Biochemist: How does a minibinder cover a surface where small alanines and bulky aromatic rings mingle with polar and charged groups? Our target is a probable nicotinate-nucleotide adenylyltransferase from Desulfobulbaceae.

Target sequence: MERIGLFGGTFDPVHAGHLAIAEQAAEELRLDQVLFIPAADPPHKRKTWANYAQRVAMLEAALAGCDRFSISLIEAELPAPSYTVDTLRELRKRLTGQFYFLLGADSLLDIHLWHRFQDLLKLTKFIVISRPGIPLAAMRQAMERLPGPFLPDAAGMRWLRADGAEFILLINRLKEDVSSTVIREQFRRGKKTELRDD

Starting binder: MKKFLILFISDEDKPPEDINDDYGLFKKVKLPGDAGKILKEVIKELKKEDDLPDLIIVFADKDKSLEKVIKYYKKKGVNIKFIDKKQ

This is the structural model for those sequences.
């Protein structure tokens, strides 16, 4: 059975952190592909820097040559607001395989409040990526509080419910060792110049 | 892992919130002059440091000076993708 990672986000723009997370998840969970799903109608009040088409174009450029990574435009086909459960139901009509939805640790804290959460658990397993401000202990506590019970493996990293719903906790391995470029700052606000490497 | 640089050339004063130092970087640049001159200067600095990324994504308003610089460096083997900010 094909193992399909689902990586939703605004991607405004995509950056190295997104790619590193997708690569780690694909490697550790042996995903056959990771499907990037840019948001067509992002839920935040703040404007995006780039419109949907521009964000897709940047994703295409960033993912070029990465055979395991592809882009789904499905959220542009759905009415706003796009709930994750509705997106996954539509994807289920088009794709055969086991879904693994990538989730930030901050979202784990409130995922039980997501629209039709119990239906969502039937559509996908979850991969939860740690964040510096949310230690592993807090992630495990969040798992204990979910409508369950979800039972951990010996390492406390894979959490399974009797019906097959599953959360897999991963420690983000993103390296700090990113090349940097000297940046020249010449003017006050609006006239300063700054260059950095990815 | 593929290494890339995103170069935002815009009149706006702040980069998008999604971009921060924890993820590797991009930058917003504004100078008196044009986007072509900025891109040329950036590439010269990267070449001088022997630090060219695998890809440079340029997000900027389209203009003829920028297009000439992009065309020139693409012929020199620099991998550049241009995204028109006004489209």
């Amino acid at each position: 059975m094909e193992r399909i990672g689902l990586f939703g986000g605004t991607f405004d723009p995509v950056h190295a952190g997104h790619l590193a997370i997708a690569e780690q998840a694909a490697e550790e969970l042996r995903l056959d592909q990771v499907l990037f799903i840019p948001a067509a109608d992002p839920p935040h009040k703040r404007k995006t820097w780039a419109n949907y088409a521009q964000r897709v174009a940047m994703l295409e450029a960033a993912l070029a040559g990465c055979d395991r990574f592809s882009i789904s435009l499905i959220e542009a086909e759905l009415p706003a607001p796009s709930y994750t459960v509705d997106t996954l139901r539509e994807l289920r009509k088009r794709l055969t395989g086991q879904f693994y939805f990538l989730l930030g640790a901050d979202s784990l804290l409130d995922i039980h409040l997501w629209h039709r959460f119990q239906d969502l658990l039937k559509l996908t397993k979850f991969i939860v990526i740690s964040r510096p401000g949310i230690p592993l202990a807090a992630m495990r506590q969040a798992m204990e509080r979910l409508p369950g019970p979800f039972l951990p493996d010996a390492a406390g990293m894979r959490w399974l419910r009797a019906d097959g719903a599953e959360f897999i906790l991963l420690i983000n391995r993103l390296k700090e060792d990113v090349s940097s470029t000297v940046i020249r700052e010449q003017f006050r606000r609006g006239k300063k110049t700054e260059l950095r490497d990815d | 892992m593929k290494k890339f640089l995103i170069l935002f050339i815009s009149d706006e004063d702040k980069p998008p919130e999604d971009i921060n130092d924890d993820y590797g970087l991009f930058k917003k640049v504004k100078l008196p002059g044009d986007a072509g001159k900025i891109l040329k200067e950036v590439i010269k600095e990267l070449k001088k440091e022997d630090d060219l990324p695998d890809l440079i994504i340029v997000f900027a308003d389209k203009d003829k000076s920028l297009e000439k610089v992009i065309k020139y460096y693409k012929k020199k083997g620099v991998n550049i993708k241009f995204i028109d900010k006004k489209q």

Structural biologist: Structures and outcomes here are computed, with each verdict resting on a score for the predicted interface and none on an assay.

Biochemist: What does Q87M do at the binder's C-terminus?

Structural biologist: Predicted affinity increases, making this the running best. Gln87 only grazes target Asn51 and Gln54, whereas Met87 lies against Ala53 and Gln54 and hydrogen-bonds to Asn51 through its backbone. The binder also shifts, and its Asp21 gains a salt bridge to target Arg188.

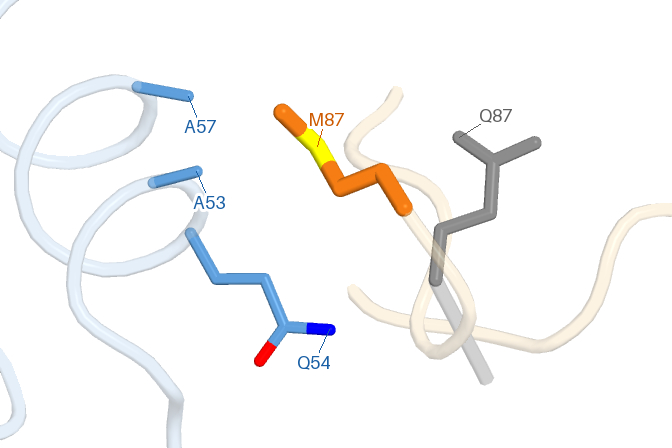
Q87M near target Ala53, Gln54 and Ala57, with the old side chain gray, the new one orange and target residues blue. Here and below, any dashes link polar atoms that lie close in one sampled model; the description keeps to bonds found in a majority of the models.

Biochemist: And I19H, in a loop?

Structural biologist: It is a poorer predicted binder. Ile19 rests on target Pro13, while the more polar histidine finds no steady partner. Two salt bridges also go, from binder Glu17 and Asp21 to target Arg46 and Arg188, respectively.

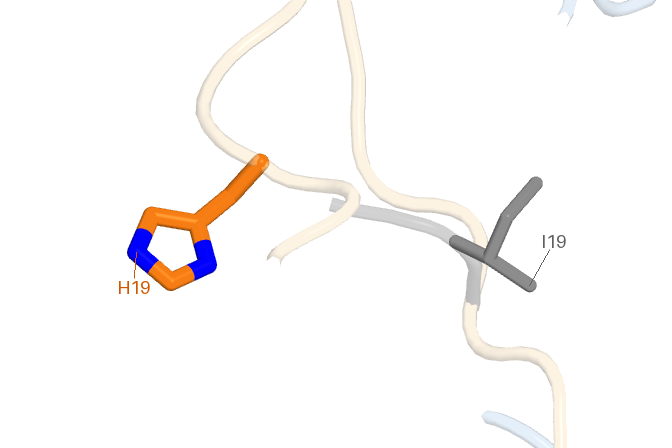
I19H, with the old binder overlaid on the new pose.

Biochemist: What about F4I+P16W?

Structural biologist: Predicted affinity decreases. On the first strand, Phe4 covers target His15, Ala16, Leu19 and Ala62, but isoleucine reaches only Ala62. Replacing loop residue Pro16 loses its contact with target Trp49. This step cannot separate the two effects.

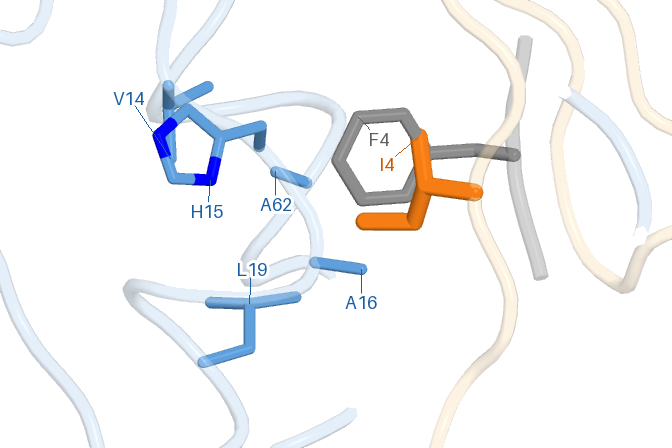
F4I beside target Val14, His15, Ala16, Leu19 and Ala62.

Biochemist: How does M1H+P16W+I19H fare?

Structural biologist: It is far inferior by the score. His1 adds target Glu23 and Trp16 moves to target Val182 and Arg184, but His19 has no steady partner. Both salt bridges disappear again, and the new contacts apparently cannot compensate.

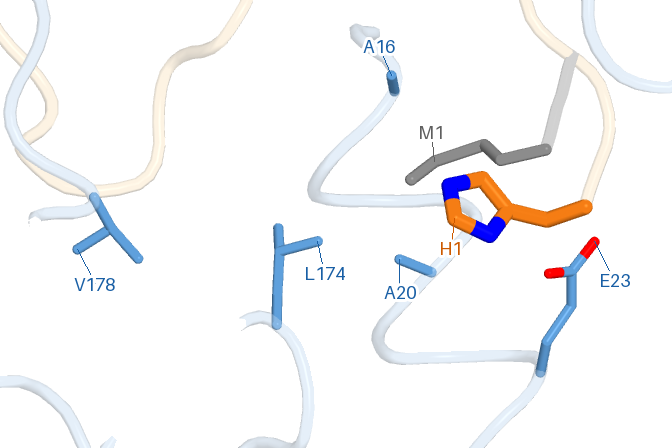
M1H near target Ala16, Ala20, Glu23 and Leu174.

Biochemist: And P16W alone?

Structural biologist: It is expected to be a weaker binder. Proline's contact with target Trp49 vanishes, as do the same salt bridges, and tryptophan settles nowhere. The compact, rigid proline may hold this loop in a suitable shape.

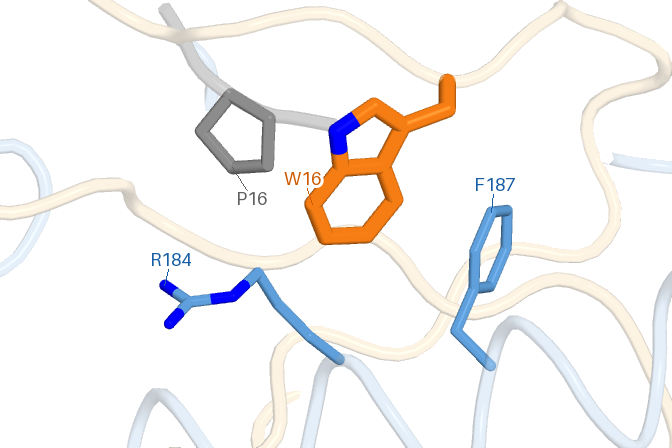
P16W near target Arg184 and Phe187, with the old binder overlaid on the new pose.

Biochemist: What comes of F8Y+K81L+K85D?

Structural biologist: This design is inferior by the score. On the first strand, Tyr8 keeps target Trp49 but loses Pro13. On the fourth, Leu81 trades target Ala61 for Ala57 and Met58. In the following loop, Asp85 lacks lysine's backbone hydrogen bond to target Gln54. Any of these could contribute.

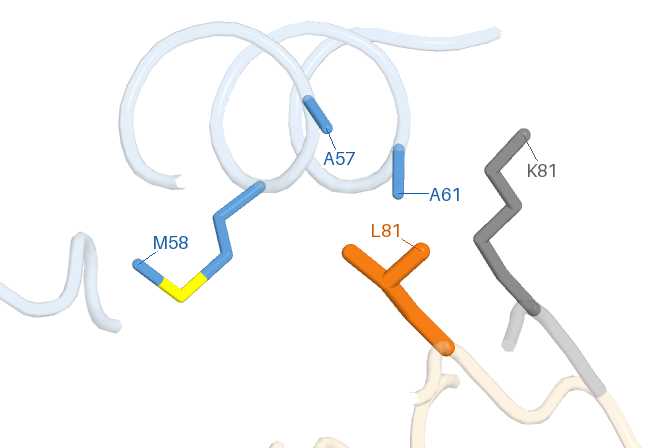
K81L beside target Ala57, Met58 and Ala61.

Biochemist: And I6T+D22L+M87Q, which restores the original C-terminus?

Structural biologist: It is a better predicted binder, and all three substitutions carry forward. On the first strand, Thr6 retains isoleucine's contact with target Pro13 and adds a hydrogen bond to the backbone of target Val14, as its hydroxyl allows. Loop residue 22 exchanges a salt bridge with target Arg184 for a hydrogen bond from its own backbone to target Ser179. Binder Asp21 settles against target Phe187. Together these gains may outweigh the lost Met87 contacts, but no single substitution can take the credit.

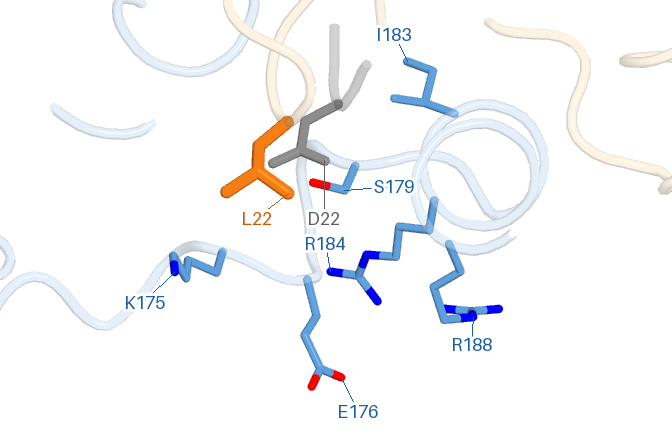
D22L near target Glu176, Ser179, Ile183 and Arg184.

Biochemist: What does T6L+F8W+I57M do to the strands?

Structural biologist: Predicted affinity decreases sharply. Leu6, lacking a hydroxyl, loses the bond to target Val14 and moves from Pro13 to Trp49, which binder residue 8 still touches. Ile57 spans target Met58, Ala61 and Ala62, but methionine keeps only Met58. Binder Lys2 also loses its bond to the target Ala61 backbone. Larger or longer side chains may unseat the sheet.

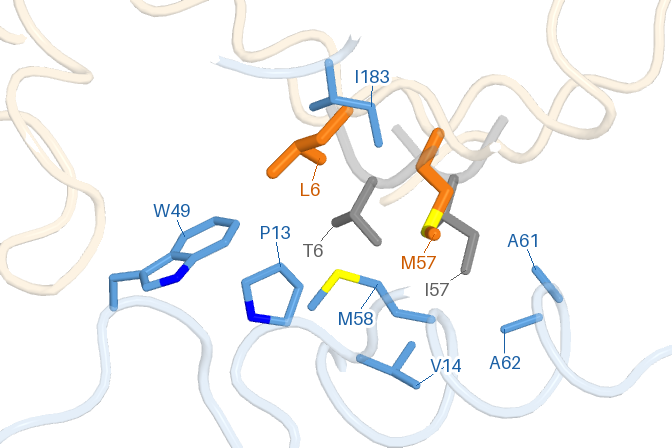
I57M and T6L with target Pro13, Val14, Trp49, Met58, Ala61 and Ala62.

Biochemist: How about F4I+G24S?

Structural biologist: The pair is superior by the score and becomes the running best. Ile4 keeps target His15, Leu19 and Ala62, releasing Val14 and Ala16. Ser24, on the second strand, brushes target Ile183, as glycine does, and also Pro13. The shifted binder brings Met1 onto target Ala20 and Leu174, and Lys2 onto target Leu19, although Thr6 loses its hydrogen bond. Since F4I also appears in a poorer combination, its value may depend on context, or serine may supply the gain.

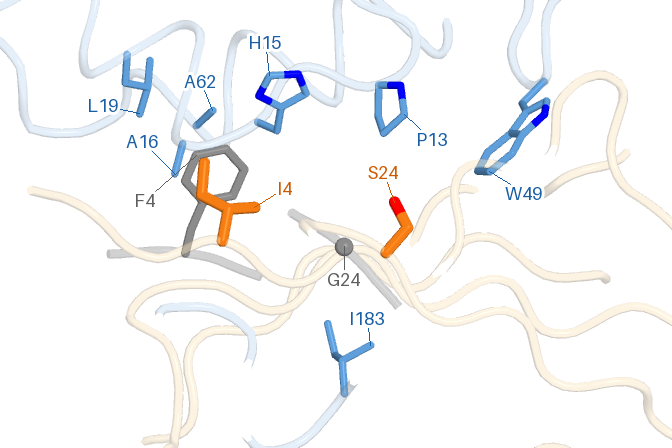
F4I and G24S with target Pro13, His15, Leu19, Ala62 and Ile183.

Biochemist: What happens with I19V+L25E+E45D?

Structural biologist: The result is a poorer predicted binder. Second-strand Leu25 leans on target Phe187, while glutamate merely skims Arg188. Val19 and helix residue Asp45, like the residues they replace, make little contact. Losing a nonpolar partner for that aromatic ring is a plausible cause, though not an isolated one.

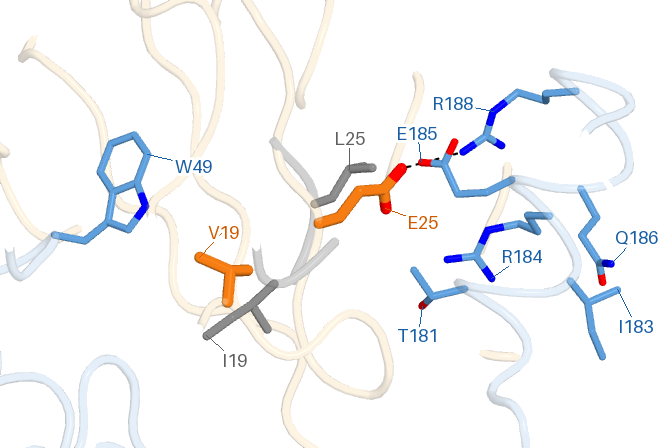
L25E and I19V with target Trp49, Ile183, Arg184 and Arg188.

Biochemist: And removing a ring with F8G?

Structural biologist: Predicted affinity is essentially unchanged, so Phe8 stays. Glycine gives up target Pro13 and Trp49, while the binder resettles, with Met1 reaching target Glu23 and Ile4 reaching target Ala16. That rearrangement may offset the loss.

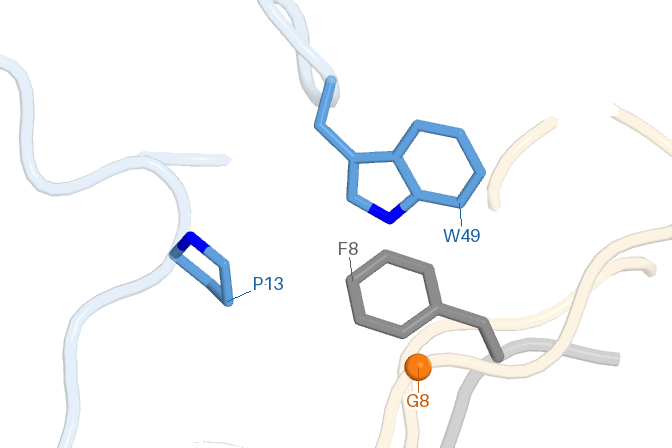
F8G beside target Pro13 and Trp49.

Biochemist: What about K81P?

Structural biologist: It is expected to be a much weaker binder. Lys81 lies against target Ala61, whereas proline scarcely reaches Ala61 or Met58. Proline restricts the backbone and lacks an amide hydrogen, so it probably distorts the fourth strand.

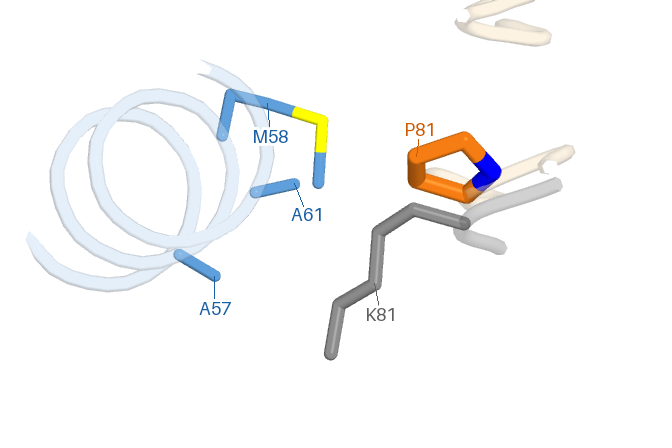
K81P near target Ala57, Met58 and Ala61.

Biochemist: How does M1H+E49K compare?

Structural biologist: It is about level by the score and is not kept. His1 retains target Ala20 and swaps Leu174 for Ala16. In the binder's helix, Glu49 only grazes target Val182, so there seems little to lose when lysine makes no steady contact.

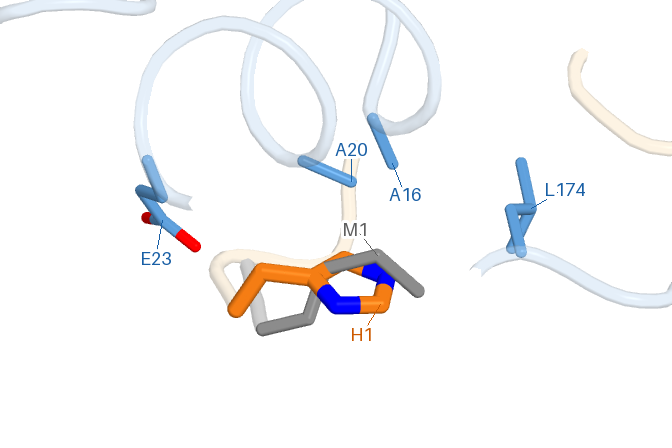
M1H beside target Ala16, Ala20, Glu23 and Leu174.

Biochemist: And I19H+L22D+E49K?

Structural biologist: Predicted affinity decreases. Residue 19 has no steady partner either way, and residue 49 stays peripheral. Asp22 replaces leucine's glancing contacts with a backbone hydrogen bond to target Ser180, and binder Thr6 regains its bond to target Val14, while some N-terminal packing is lost. These contacts do not clearly explain the decline.

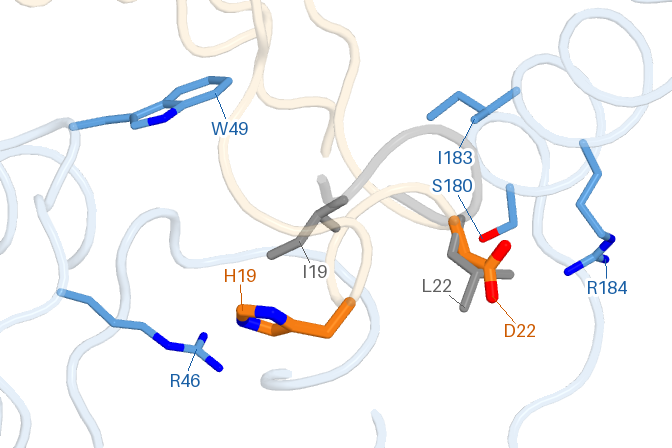
L22D and I19H with target Arg46, Trp49, Ser180, Ile183 and Arg184.

Biochemist: What does L46M+K85V give?

Structural biologist: It gives a far poorer predicted binder. Helix residue 46 loses only a faint contact with target Val182. Val85 reaches target Trp49 but forfeits the backbone bond to Gln54, while binder Phe59 and Ile83 lose target Gln54 and Ala57, respectively. Disruption of that patch seems likely to matter, though neither substitution is tested alone.

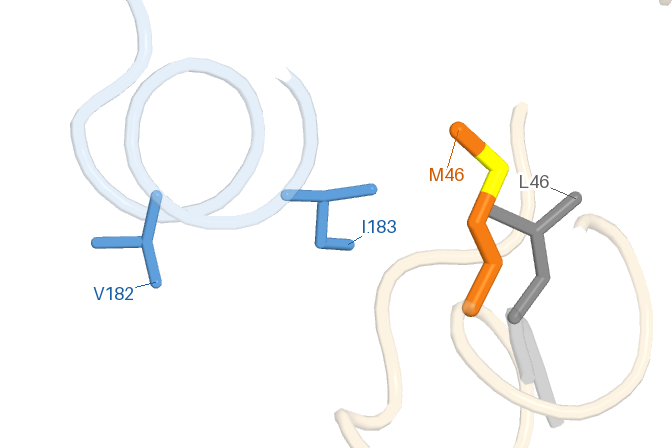
L46M near target Val182 and Ile183.

Biochemist: Which design is best overall?

Structural biologist: The one from step nine, carrying F4I+I6T+D22L+G24S. It is far superior to the start by the score, and its interface is predicted with confidence.

Final binder: MKKILTLFISDEDKPPEDINDLYSLFKKVKLPGDAGKILKEVIKELKKEDDLPDLIIVFADKDKSLEKVIKYYKKKGVNIKFIDKKQ

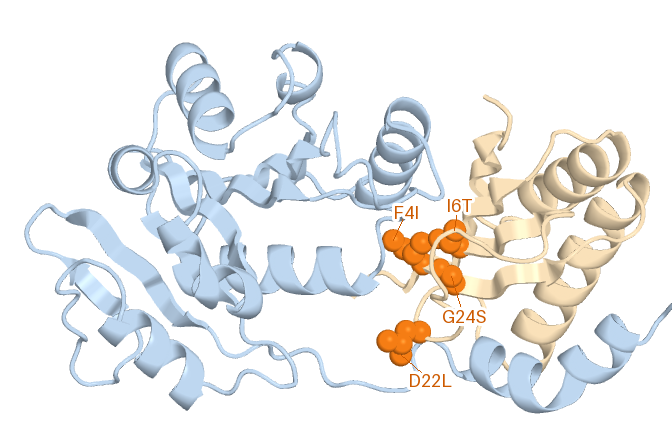
The final complex, with the target pale blue, the binder pale orange and side chains that differ from the start as orange spheres.

Biochemist: So what does this target want from a binder?

Structural biologist: The predictions favor nonpolar packing bordered by backbone hydrogen bonds. Binder Ile4 meets target His15, Leu19 and Ala62, and Thr6 meets target Pro13. These modest, branched side chains, like Leu22 and Ser24, are supported only in combinations. The models also favor compact Pro16 against target Trp49 and hydrophobic Leu25 against target Phe187.

Along the target helix from Gln54 to Ala61, the binder offers nonpolar Ile57, Phe59 and Ile83, plus a strand-compatible Lys81. The backbones of binder Asp84 and Lys85 bond to target Gln54, and binder Lys2 bonds to the target backbone around Ala62.

Binder positions 1 and 49 appear tolerant, and the ring at 8 seems dispensable. The predictions disfavor proline at 81, tryptophan at 16 and histidine at 19. Less certainly, because the evidence comes from combined substitutions, they also argue against glutamate at 25, bulkier residues across the sheet and replacing Lys85.